# Design review of a nanobody against a bacterial HMA domain-containing protein

Target sequence: MTTVDVVFRYGQVPGEPEMRALDNLREVYGIRRIRFNEKDRTVRVEYDATRLNESTVAALLRRSGLDITEKLQLV

Starting nanobody sequence: QVQLVESGGGLVQAGGSLRLSCAASGLRLSLYDMGWFRQAPGKEREFVAAITTGGSTYYADSVKGRFTISRDNSKNTQYLQMNSLKPEDTAVYYCAAFSITDGYREEWVDYWGQGTQVTVSS

The two are predicted to dock like this:
Amino acid sequence: MTTVDVVFRYGQVPGEPEMRALDNLREVYGIRRIRFNEKDRTVRVEYDATRLNESTVAALLRRSGLDITEKLQLV
Amino acid sequence: QVQLVESGGGLVQAGGSLRLSCAASGLRLSLYDMGWFRQAPGKEREFVAAITTGGSTYYADSVKGRFTISRDNSKNTQYLQMNSLKPEDTAVYYCAAFSITDGYREEWVDYWGQGTQVTVSS
């Protein structure tokens, strides 16, 4: 099991419909945690890299309605 | 500054009901799964209930059918309706905010409330 993080910036703050759709991501095998930072307008996703990759995670977030604008480089 | 403030605790007779509230400031509840833990004297803190961002609910076996968790994002508040209370329900009840997660573990709580005492007398 290899848990890694990816961080995305978003433009529009997610509303209740988006957060309701995001609820379904907990059922996706490999998604561990989804953490928002309202101040920075970022969302961090911890996932199992043996099962998922960054592009799949980004697609899942966009499918939920999140306005993903960029991927941030983790330092 | 993030603050979770519980209210609605107190003393109640066995078989009675209480409704706990947890009001948040400094964060939007809509971005979090919300829940409750409780701790009786001399015991470990235990999970009671959680409600997801999408409204799905989960309960500890010991409270299923008696407790109902709900949330009102417009008031930035979550609630725990406790019915058919038993002396075994006596504890300090804590409001908890979680990142969206695949399990409700104490170590994954991002923010805790200060706790409110619930005492159920026979």

The site on the target, a bacterial HMA domain-containing protein, included a helical face bearing Glu16, Met19, Asp23 and Arg26, a strand running from Arg32 to Phe36, and nearby loops. The starting binder placed CDR1 against target Met19, Phe36 and Glu38, CDR2 against the helix, and CDR3 along the strand. Residues are numbered sequentially along each chain, without an antibody numbering scheme.

All structures and outcomes were computed rather than measured, with each effect judged by comparing predicted interfaces.

## 1. Asp33→Leu/Tyr104→Lys

The Asp33→Leu/Tyr104→Lys change was predicted to hurt binding badly. Binder Asp33 had formed a salt bridge with target Arg26, which binder Tyr104 only grazed. The variant could not be placed reliably, but removing an acid and adding a positive charge near that arginine offered a plausible explanation. The starting design was kept.

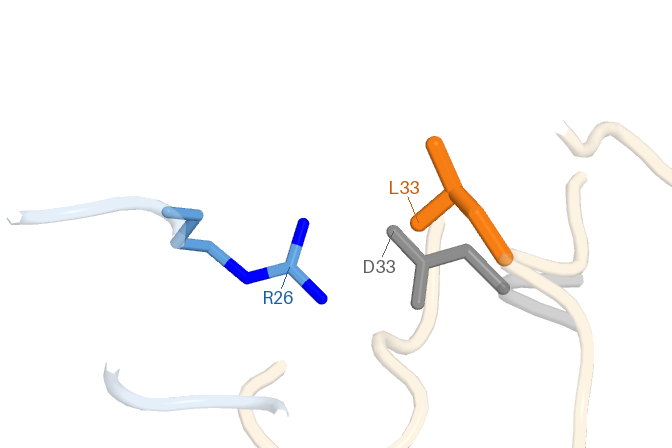
Asp33→Leu is laid onto the earlier design's pose near target Arg26, with the old side chain gray, the new one orange and target residues blue. The close-ups each come from a single predicted structure, whose polar contacts are dashed; the discussion ignores those that don't recur across predictions.

## 2. Ser30→Val/Thr52→Tyr/Thr53→Lys

Given Ser30→Val/Thr52→Tyr/Thr53→Lys, diminished binding was expected. Binder Thr52 had hydrogen-bonded to target Asp23, and binder Thr53 to the backbone of target Met19, while Ser30 made little contact. The new geometry was uncertain. Tyrosine and lysine may have been too large to sit against the helix, and the variant was dropped.

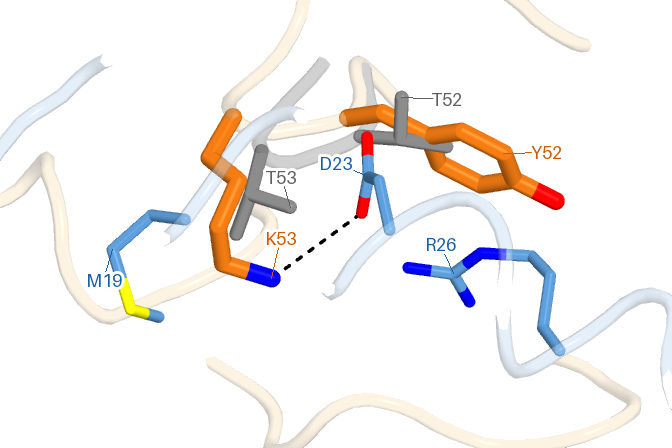
Thr53→Lys and Thr52→Tyr are shown with target Met19, Asp23 and Arg26.

## 3. Ser30→Arg

With Ser30→Arg in place, the binder was predicted to far outperform the starting design. The CDR1 serine had merely brushed target Met19. Arginine hydrogen-bonded to the backbone of target Pro14 and lay against Gly15 and Glu16, so its length probably let it engage a loop that serine could not reach. This became the best design so far.

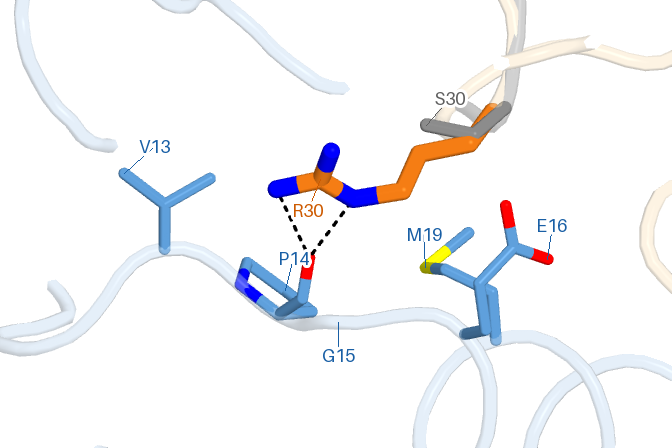
Ser30→Arg is shown with target Pro14, Gly15, Glu16 and Met19.

## 4. Leu27→Thr/Leu31→Ile/Trp108→Gly

Here Leu27→Thr/Leu31→Ile/Trp108→Gly sharply lowered predicted binding. In CDR1, Thr27 gained a hydrogen bond to target Glu38, but Ile31 lacked leucine's contact with target Pro14. In CDR3, Gly108 gave up the packing against target Arg33. Binder Arg30 also exchanged its bond to the Pro14 backbone for a salt bridge with target Glu16. A looser hold on that loop may have contributed, and none of the substitutions was kept.

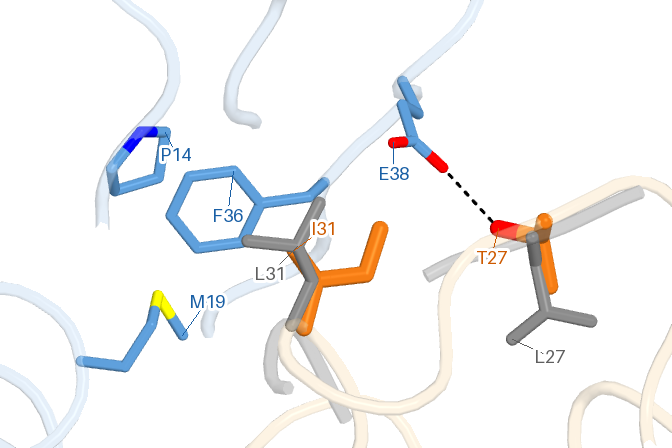
Leu31→Ile and Leu27→Thr are shown with target Pro14, Met19, Phe36 and Glu38.

## 5. Leu27→Arg/Asp33→Glu/Thr53→Gln

With Leu27→Arg/Asp33→Glu/Thr53→Gln in place, modelled engagement of the target was far worse than with the best design so far. Binder Glu33 preserved the salt bridge to target Arg26, but Arg27 found no stable partner and Gln53 lost the hydrogen bond to the target's Met19 backbone. Binder Arg28 also lost its polar contacts with target Glu38. The longer side chains may have disturbed the fit of the loops.

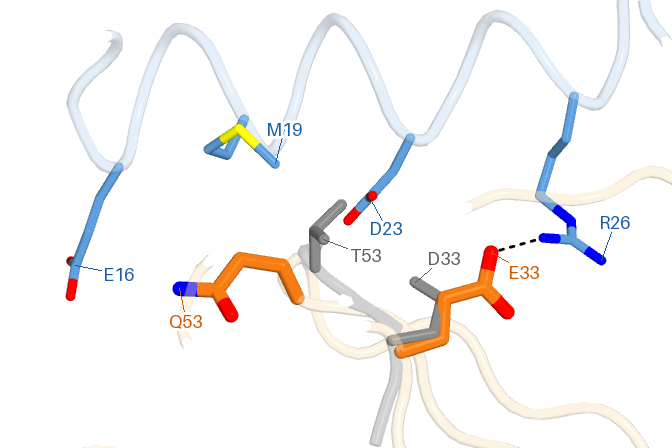
Thr53→Gln and Asp33→Glu are shown with target Glu16, Met19, Asp23 and Arg26.

## 6. Leu31→Tyr/Thr52→Glu/Ile100→Phe

Leu31→Tyr/Thr52→Glu/Ile100→Phe left the nanobody a much weaker binder in the prediction, with no dependable placement. Binder Leu31 had occupied a largely nonpolar patch, and Ile100 had paired backbone to backbone with target Ile34. Aromatic rings might have crowded either spot, while Glu52 put an acid where threonine had bonded to target Asp23. The variant was discarded.

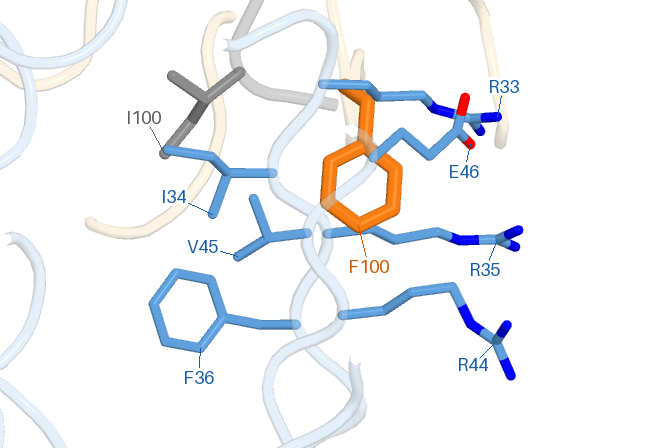
Ile100→Phe is laid onto the earlier design's pose beside target Arg33, Ile34, Arg35 and Phe36.

## 7. Arg28→Thr/Ser56→Arg

The Arg28→Thr/Ser56→Arg change was predicted to help binding. In CDR1, Thr28 kept the backbone hydrogen bond to target Glu38 and replaced the salt bridge with a side-chain hydrogen bond. In CDR2, where serine had scarcely reached the target, Arg56 formed salt bridges with target Asp23 and Glu27, despite lying near Arg26. That charge pairing seemed a likely contributor, though neither substitution was tested alone. Both were carried forward with Arg30.

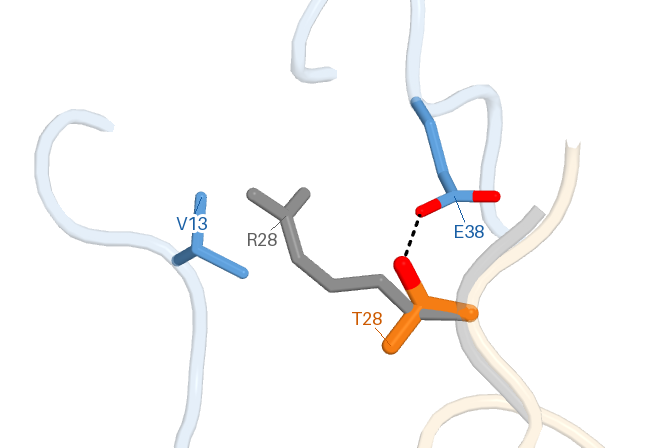
Arg28→Thr is shown with target Val13 and Glu38.

## 8. Asp33→Ser/Ser99→Arg

Given Asp33→Ser/Ser99→Arg, greatly diminished binding was expected. The variant had no trustworthy pose, leaving only the old contacts as a guide. Ser33 removed the acid that had paired with target Arg26, and Arg99 brought positive charge to a CDR3 position beside target Arg33 and Arg35. Either could have been costly on this basic surface, and neither was kept.

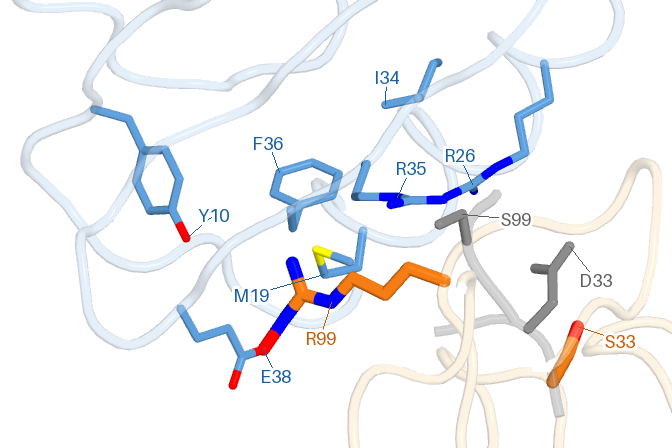
Ser99→Arg and Asp33→Ser are shown with target Met19, Arg26, Ile34, Arg35 and Phe36.

## 9. Arg30→Ser

With Arg30→Ser in place, the binder was predicted to underperform the best design so far. The reversion removed the hydrogen bond to the target's Pro14 backbone and the packing along Gly15 and Glu16, leaving only a faint contact with Met19. This isolated the value of Arg30 in a second background, and the arginine stayed.

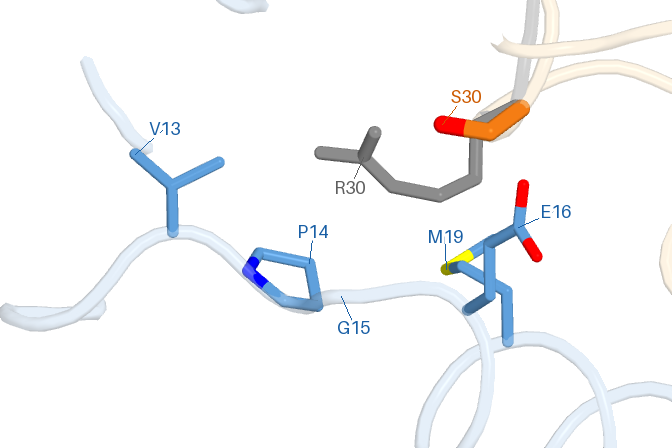
Arg30→Ser is shown with target Pro14, Gly15, Glu16 and Met19.

## 10. Gly55→Ser

Here Gly55→Ser kept predicted binding about steady. Both residues at this CDR2 position only skimmed target Asp23, so the added hydroxyl apparently found no useful partner. Glycine was retained.

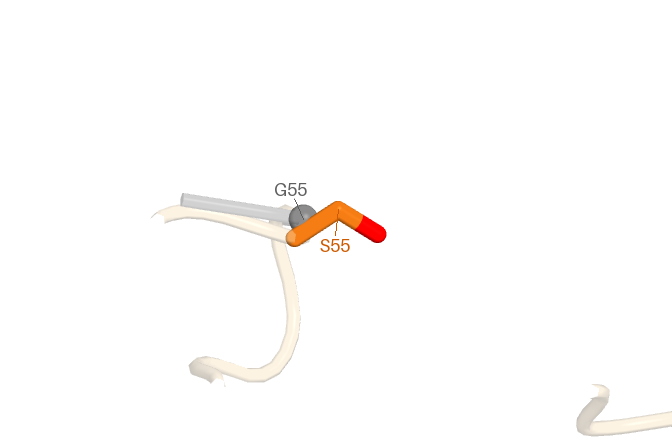
Gly55→Ser is shown with no target residue close enough to be drawn.

## 11. Leu31→Tyr/Asp102→Trp

With Leu31→Tyr/Asp102→Trp in place, the target was predicted to be engaged less well than by the best design so far. Binder Tyr31 kept leucine's neighbours, and Trp102 in CDR3 added packing against target Arg26 and Glu27. Meanwhile, binder Gly54 and Arg56 lost hydrogen bonds with target Asp23, although Arg56 gained one to target Asn24. These mixed changes did not clearly explain the decline.

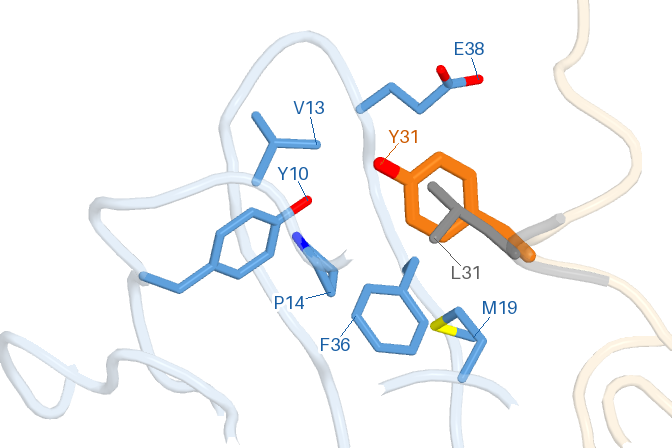
Leu31→Tyr is shown with target Pro14, Met19, Phe36 and Glu38.

## 12. Leu31→Tyr/Arg56→Tyr/Trp108→Phe

Leu31→Tyr/Arg56→Tyr/Trp108→Phe left a binder computed to be weaker, and was not adopted. Binder Tyr31 and Phe108 touched the same residues as their predecessors. Tyr56 rested against target Asp23 but could not replace arginine's salt bridges to Asp23 and Glu27. That was the most visible cost, and a new hydrogen bond from binder Tyr104 to target Arg26 apparently did not compensate.

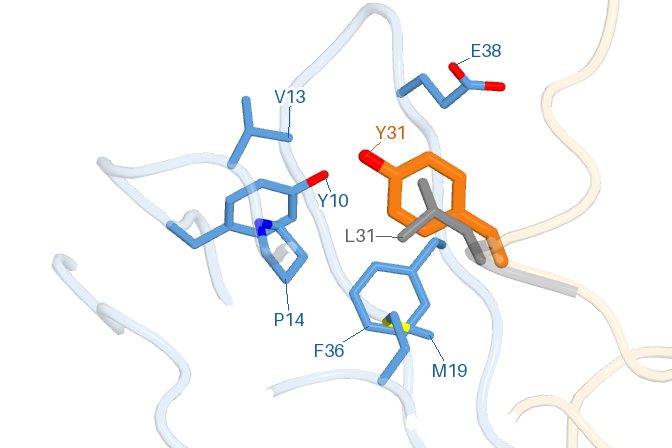
Leu31→Tyr is shown among target Tyr10, Val13, Pro14, Met19, Phe36 and Glu38.

## 13. Leu27→Phe/Thr101→Ile

The Leu27→Phe/Thr101→Ile change was roughly neutral for predicted binding. Binder position 27 remained at the fringe of the interface. In CDR3, Ile101 kept its backbone hydrogen bond to target Arg26 and traded threonine's bond to the target's Arg32 backbone for packing against Arg33. The exchange may have been about even, and the pair was not carried forward.

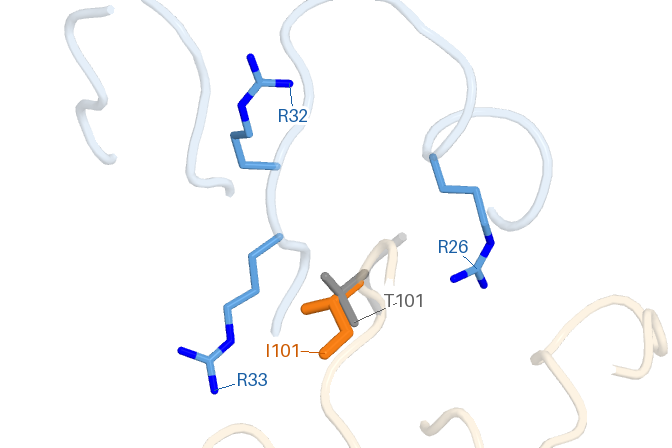
Thr101→Ile is shown with target Arg26, Arg32 and Arg33.

## 14. Ser99→Glu

Given Ser99→Glu, essentially unaltered binding was expected. Where serine had hydrogen-bonded to target Arg33, glutamate formed salt bridges with Arg33 and Arg35. However, binder Asp110 lost its own bridge to Arg33, suggesting that the new acid partly took over an existing role. Ser99 stayed.

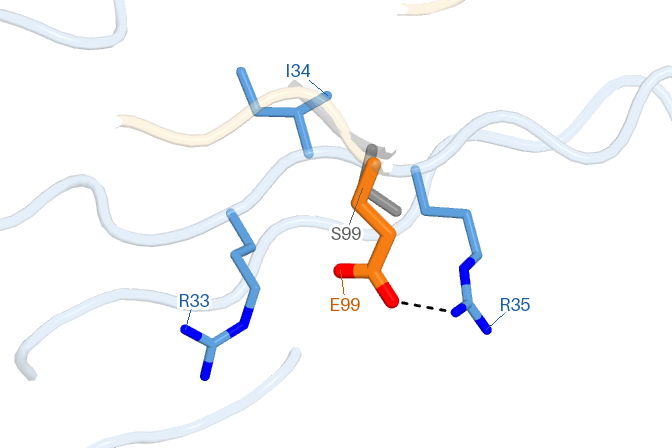
Ser99→Glu is shown with target Arg33, Ile34 and Arg35.

## 15. Thr28→Lys/Leu31→Gln/Thr52→Asn

With Thr28→Lys/Leu31→Gln/Thr52→Asn in place, the binder was predicted to fall far short of the best design so far. Binder Thr28 and Thr52 had hydrogen-bonded to target Glu38 and Asp23, respectively, and Leu31 had covered target Pro14, Met19 and Phe36. A polar glutamine probably suited that patch poorly, but the variant's placement was too uncertain to assign a cause.

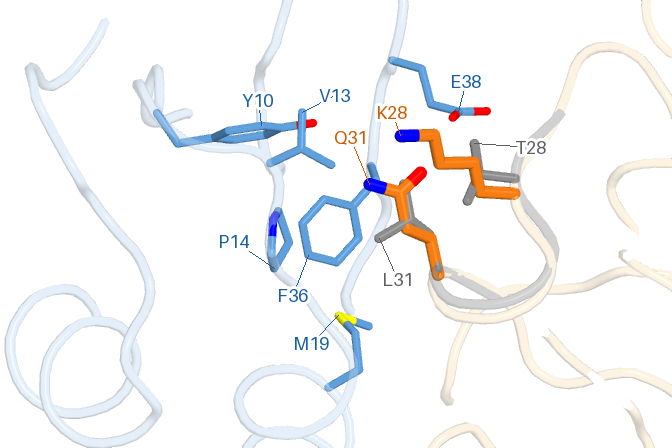
Leu31→Gln and Thr28→Lys are laid onto the earlier design's pose near target Pro14, Met19, Phe36 and Glu38.

## 16. Thr52→Ser/Thr101→Ser/Trp108→Asn

Here Thr52→Ser/Thr101→Ser/Trp108→Asn raised predicted binding. Binder Ser52 kept the hydrogen bond to target Asp23 but no longer leaned on Arg26. Ser101 retained its backbone bond to target Arg26, lost the bond to Arg32 and settled against Arg33, which binder Asn108 now hardly reached.

Binder Arg56 also exchanged its hydrogen bond to the target's Asp23 backbone for one to Asn24, and no longer sat close to the like-charged Arg26. Smaller side chains may have allowed a better fit, although no single substitution could be credited. All three entered the best design so far.

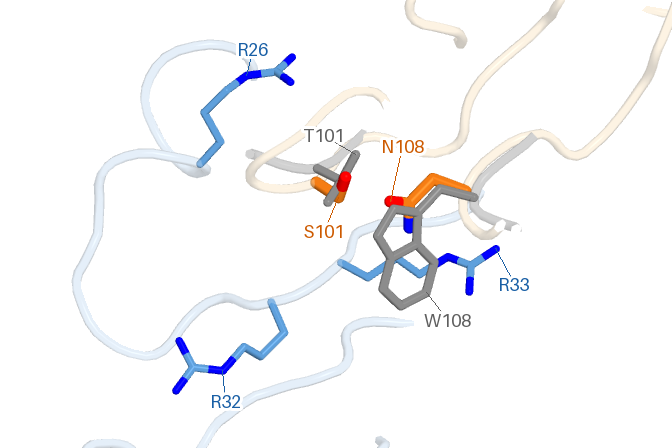
Thr101→Ser and Trp108→Asn are shown with target Arg26, Arg32 and Arg33.

## 17. Ser52→Leu/Ser101→Asn/Asn108→Arg

With Ser52→Leu/Ser101→Asn/Asn108→Arg in place, modelled engagement was worse than with the best design so far. Binder Leu52 touched target Asp23 and Arg26 but had no hydroxyl to offer, Asn101 lost the backbone bond to target Arg26, and Arg108 stayed peripheral. Hydrogen bonds from binder Gly54 and Arg56 to the helix also disappeared, so a thinner polar network was a plausible cause.

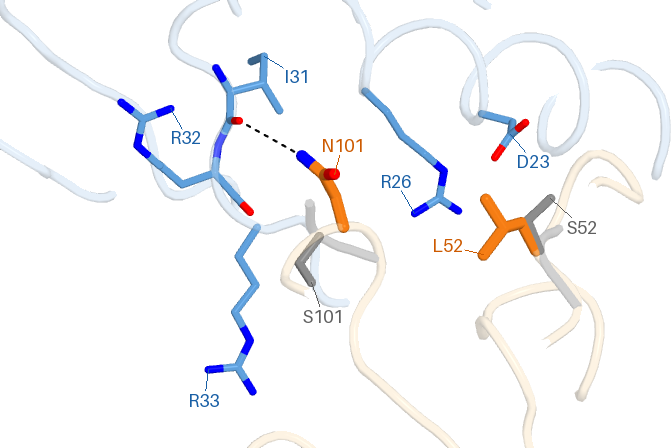
Ser101→Asn and Ser52→Leu are shown with target Asp23, Arg26, Arg32 and Arg33.

## 18. Arg56→Ser/Ser101→Tyr/Asn108→Trp

Arg56→Ser/Ser101→Tyr/Asn108→Trp left the nanobody a weaker predicted binder, and was set aside. Binder Tyr101 spread across target Arg26, Ile31, Arg32 and Arg33, and Trp108 regained its packing against Arg33. However, Ser56 gave up the salt bridges to target Asp23 and Glu27, and binder Asp110 lost its bridge to target Arg35. The lost charge pairs may have outweighed the added packing.

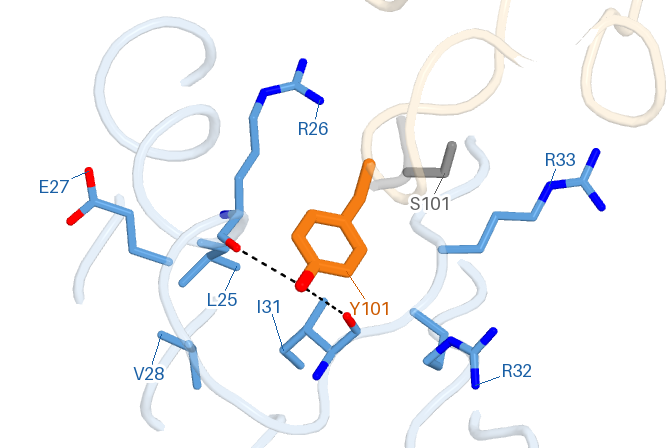
Ser101→Tyr is shown with target Arg26, Ile31, Arg32 and Arg33.

## 19. Arg30→Ser/Ser101→Thr

The Arg30→Ser/Ser101→Thr change was predicted to hurt binding severely. Binder Ser30 again lacked arginine's hold on target Pro14 through Glu16, and binder Leu31 lost contact with Pro14. Thr101 kept the backbone bond to target Arg26 but shed the packing against Arg33 as CDR3's hydrogen bonds rearranged. The earlier single reversion implicated position 30, though Thr101 may have added to the loss. Neither was kept.

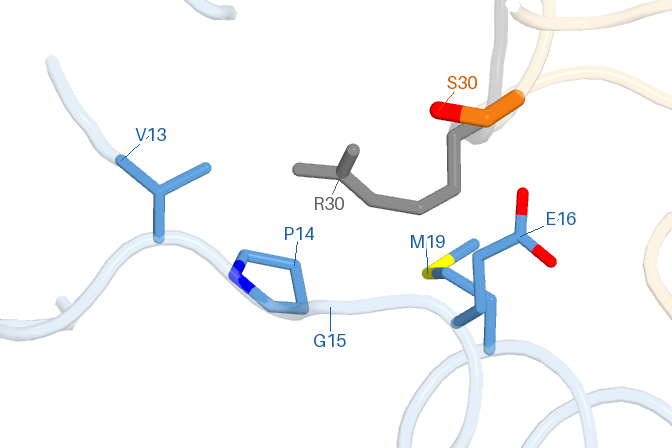
Arg30→Ser is shown beside target Val13, Pro14, Gly15, Glu16 and Met19.

## The final design

Variant 16 was the best overall, combining Arg28→Thr/Ser30→Arg/Thr52→Ser/Ser56→Arg/Thr101→Ser/Trp108→Asn. It was predicted to bind far better than the starting design, and its interface was modelled with confidence.

Final sequence: QVQLVESGGGLVQAGGSLRLSCAASGLTLRLYDMGWFRQAPGKEREFVAAISTGGRTYYADSVKGRFTISRDNSKNTQYLQMNSLKPEDTAVYYCAAFSISDGYREENVDYWGQGTQVTVSS

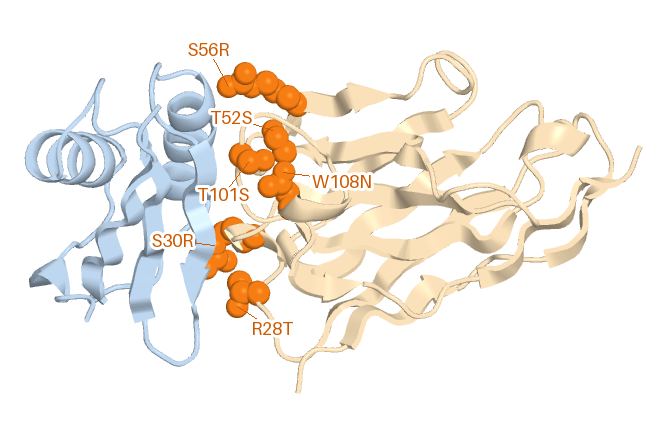
The whole final complex is shown with the target pale blue, the binder pale orange and the side chains that differ from the start as orange spheres.

## What this target wants from a binder

In CDR1, the predictions most clearly favored arginine at position 30, long enough to reach the target's Pro14 backbone. Thr28 served to hold target Glu38, and leucine at 31 suited the patch formed by target Pro14, Met19 and Phe36. Binder Asp33 supplied an acid for target Arg26. Every variant that replaced Leu31 or Asp33 fared worse, although each carried other substitutions.

Against the helix, the favored binders had small hydroxyl side chains at 52 and 53, and arginine at 56 to pair with target Asp23 and Glu27. Along the strand, they kept backbone hydrogen bonds from Ile100 and Ser101, with Asp110 facing target Arg33 and Arg35. An extra acid at binder position 99 brought no clear gain, and position 108 did not need an aromatic ring.

On the evidence of combined substitutions, the predictions argued against larger residues at binder positions 52 and 53, positive charge at 99, and added bulk that came at the expense of existing hydrogen bonds or salt bridges.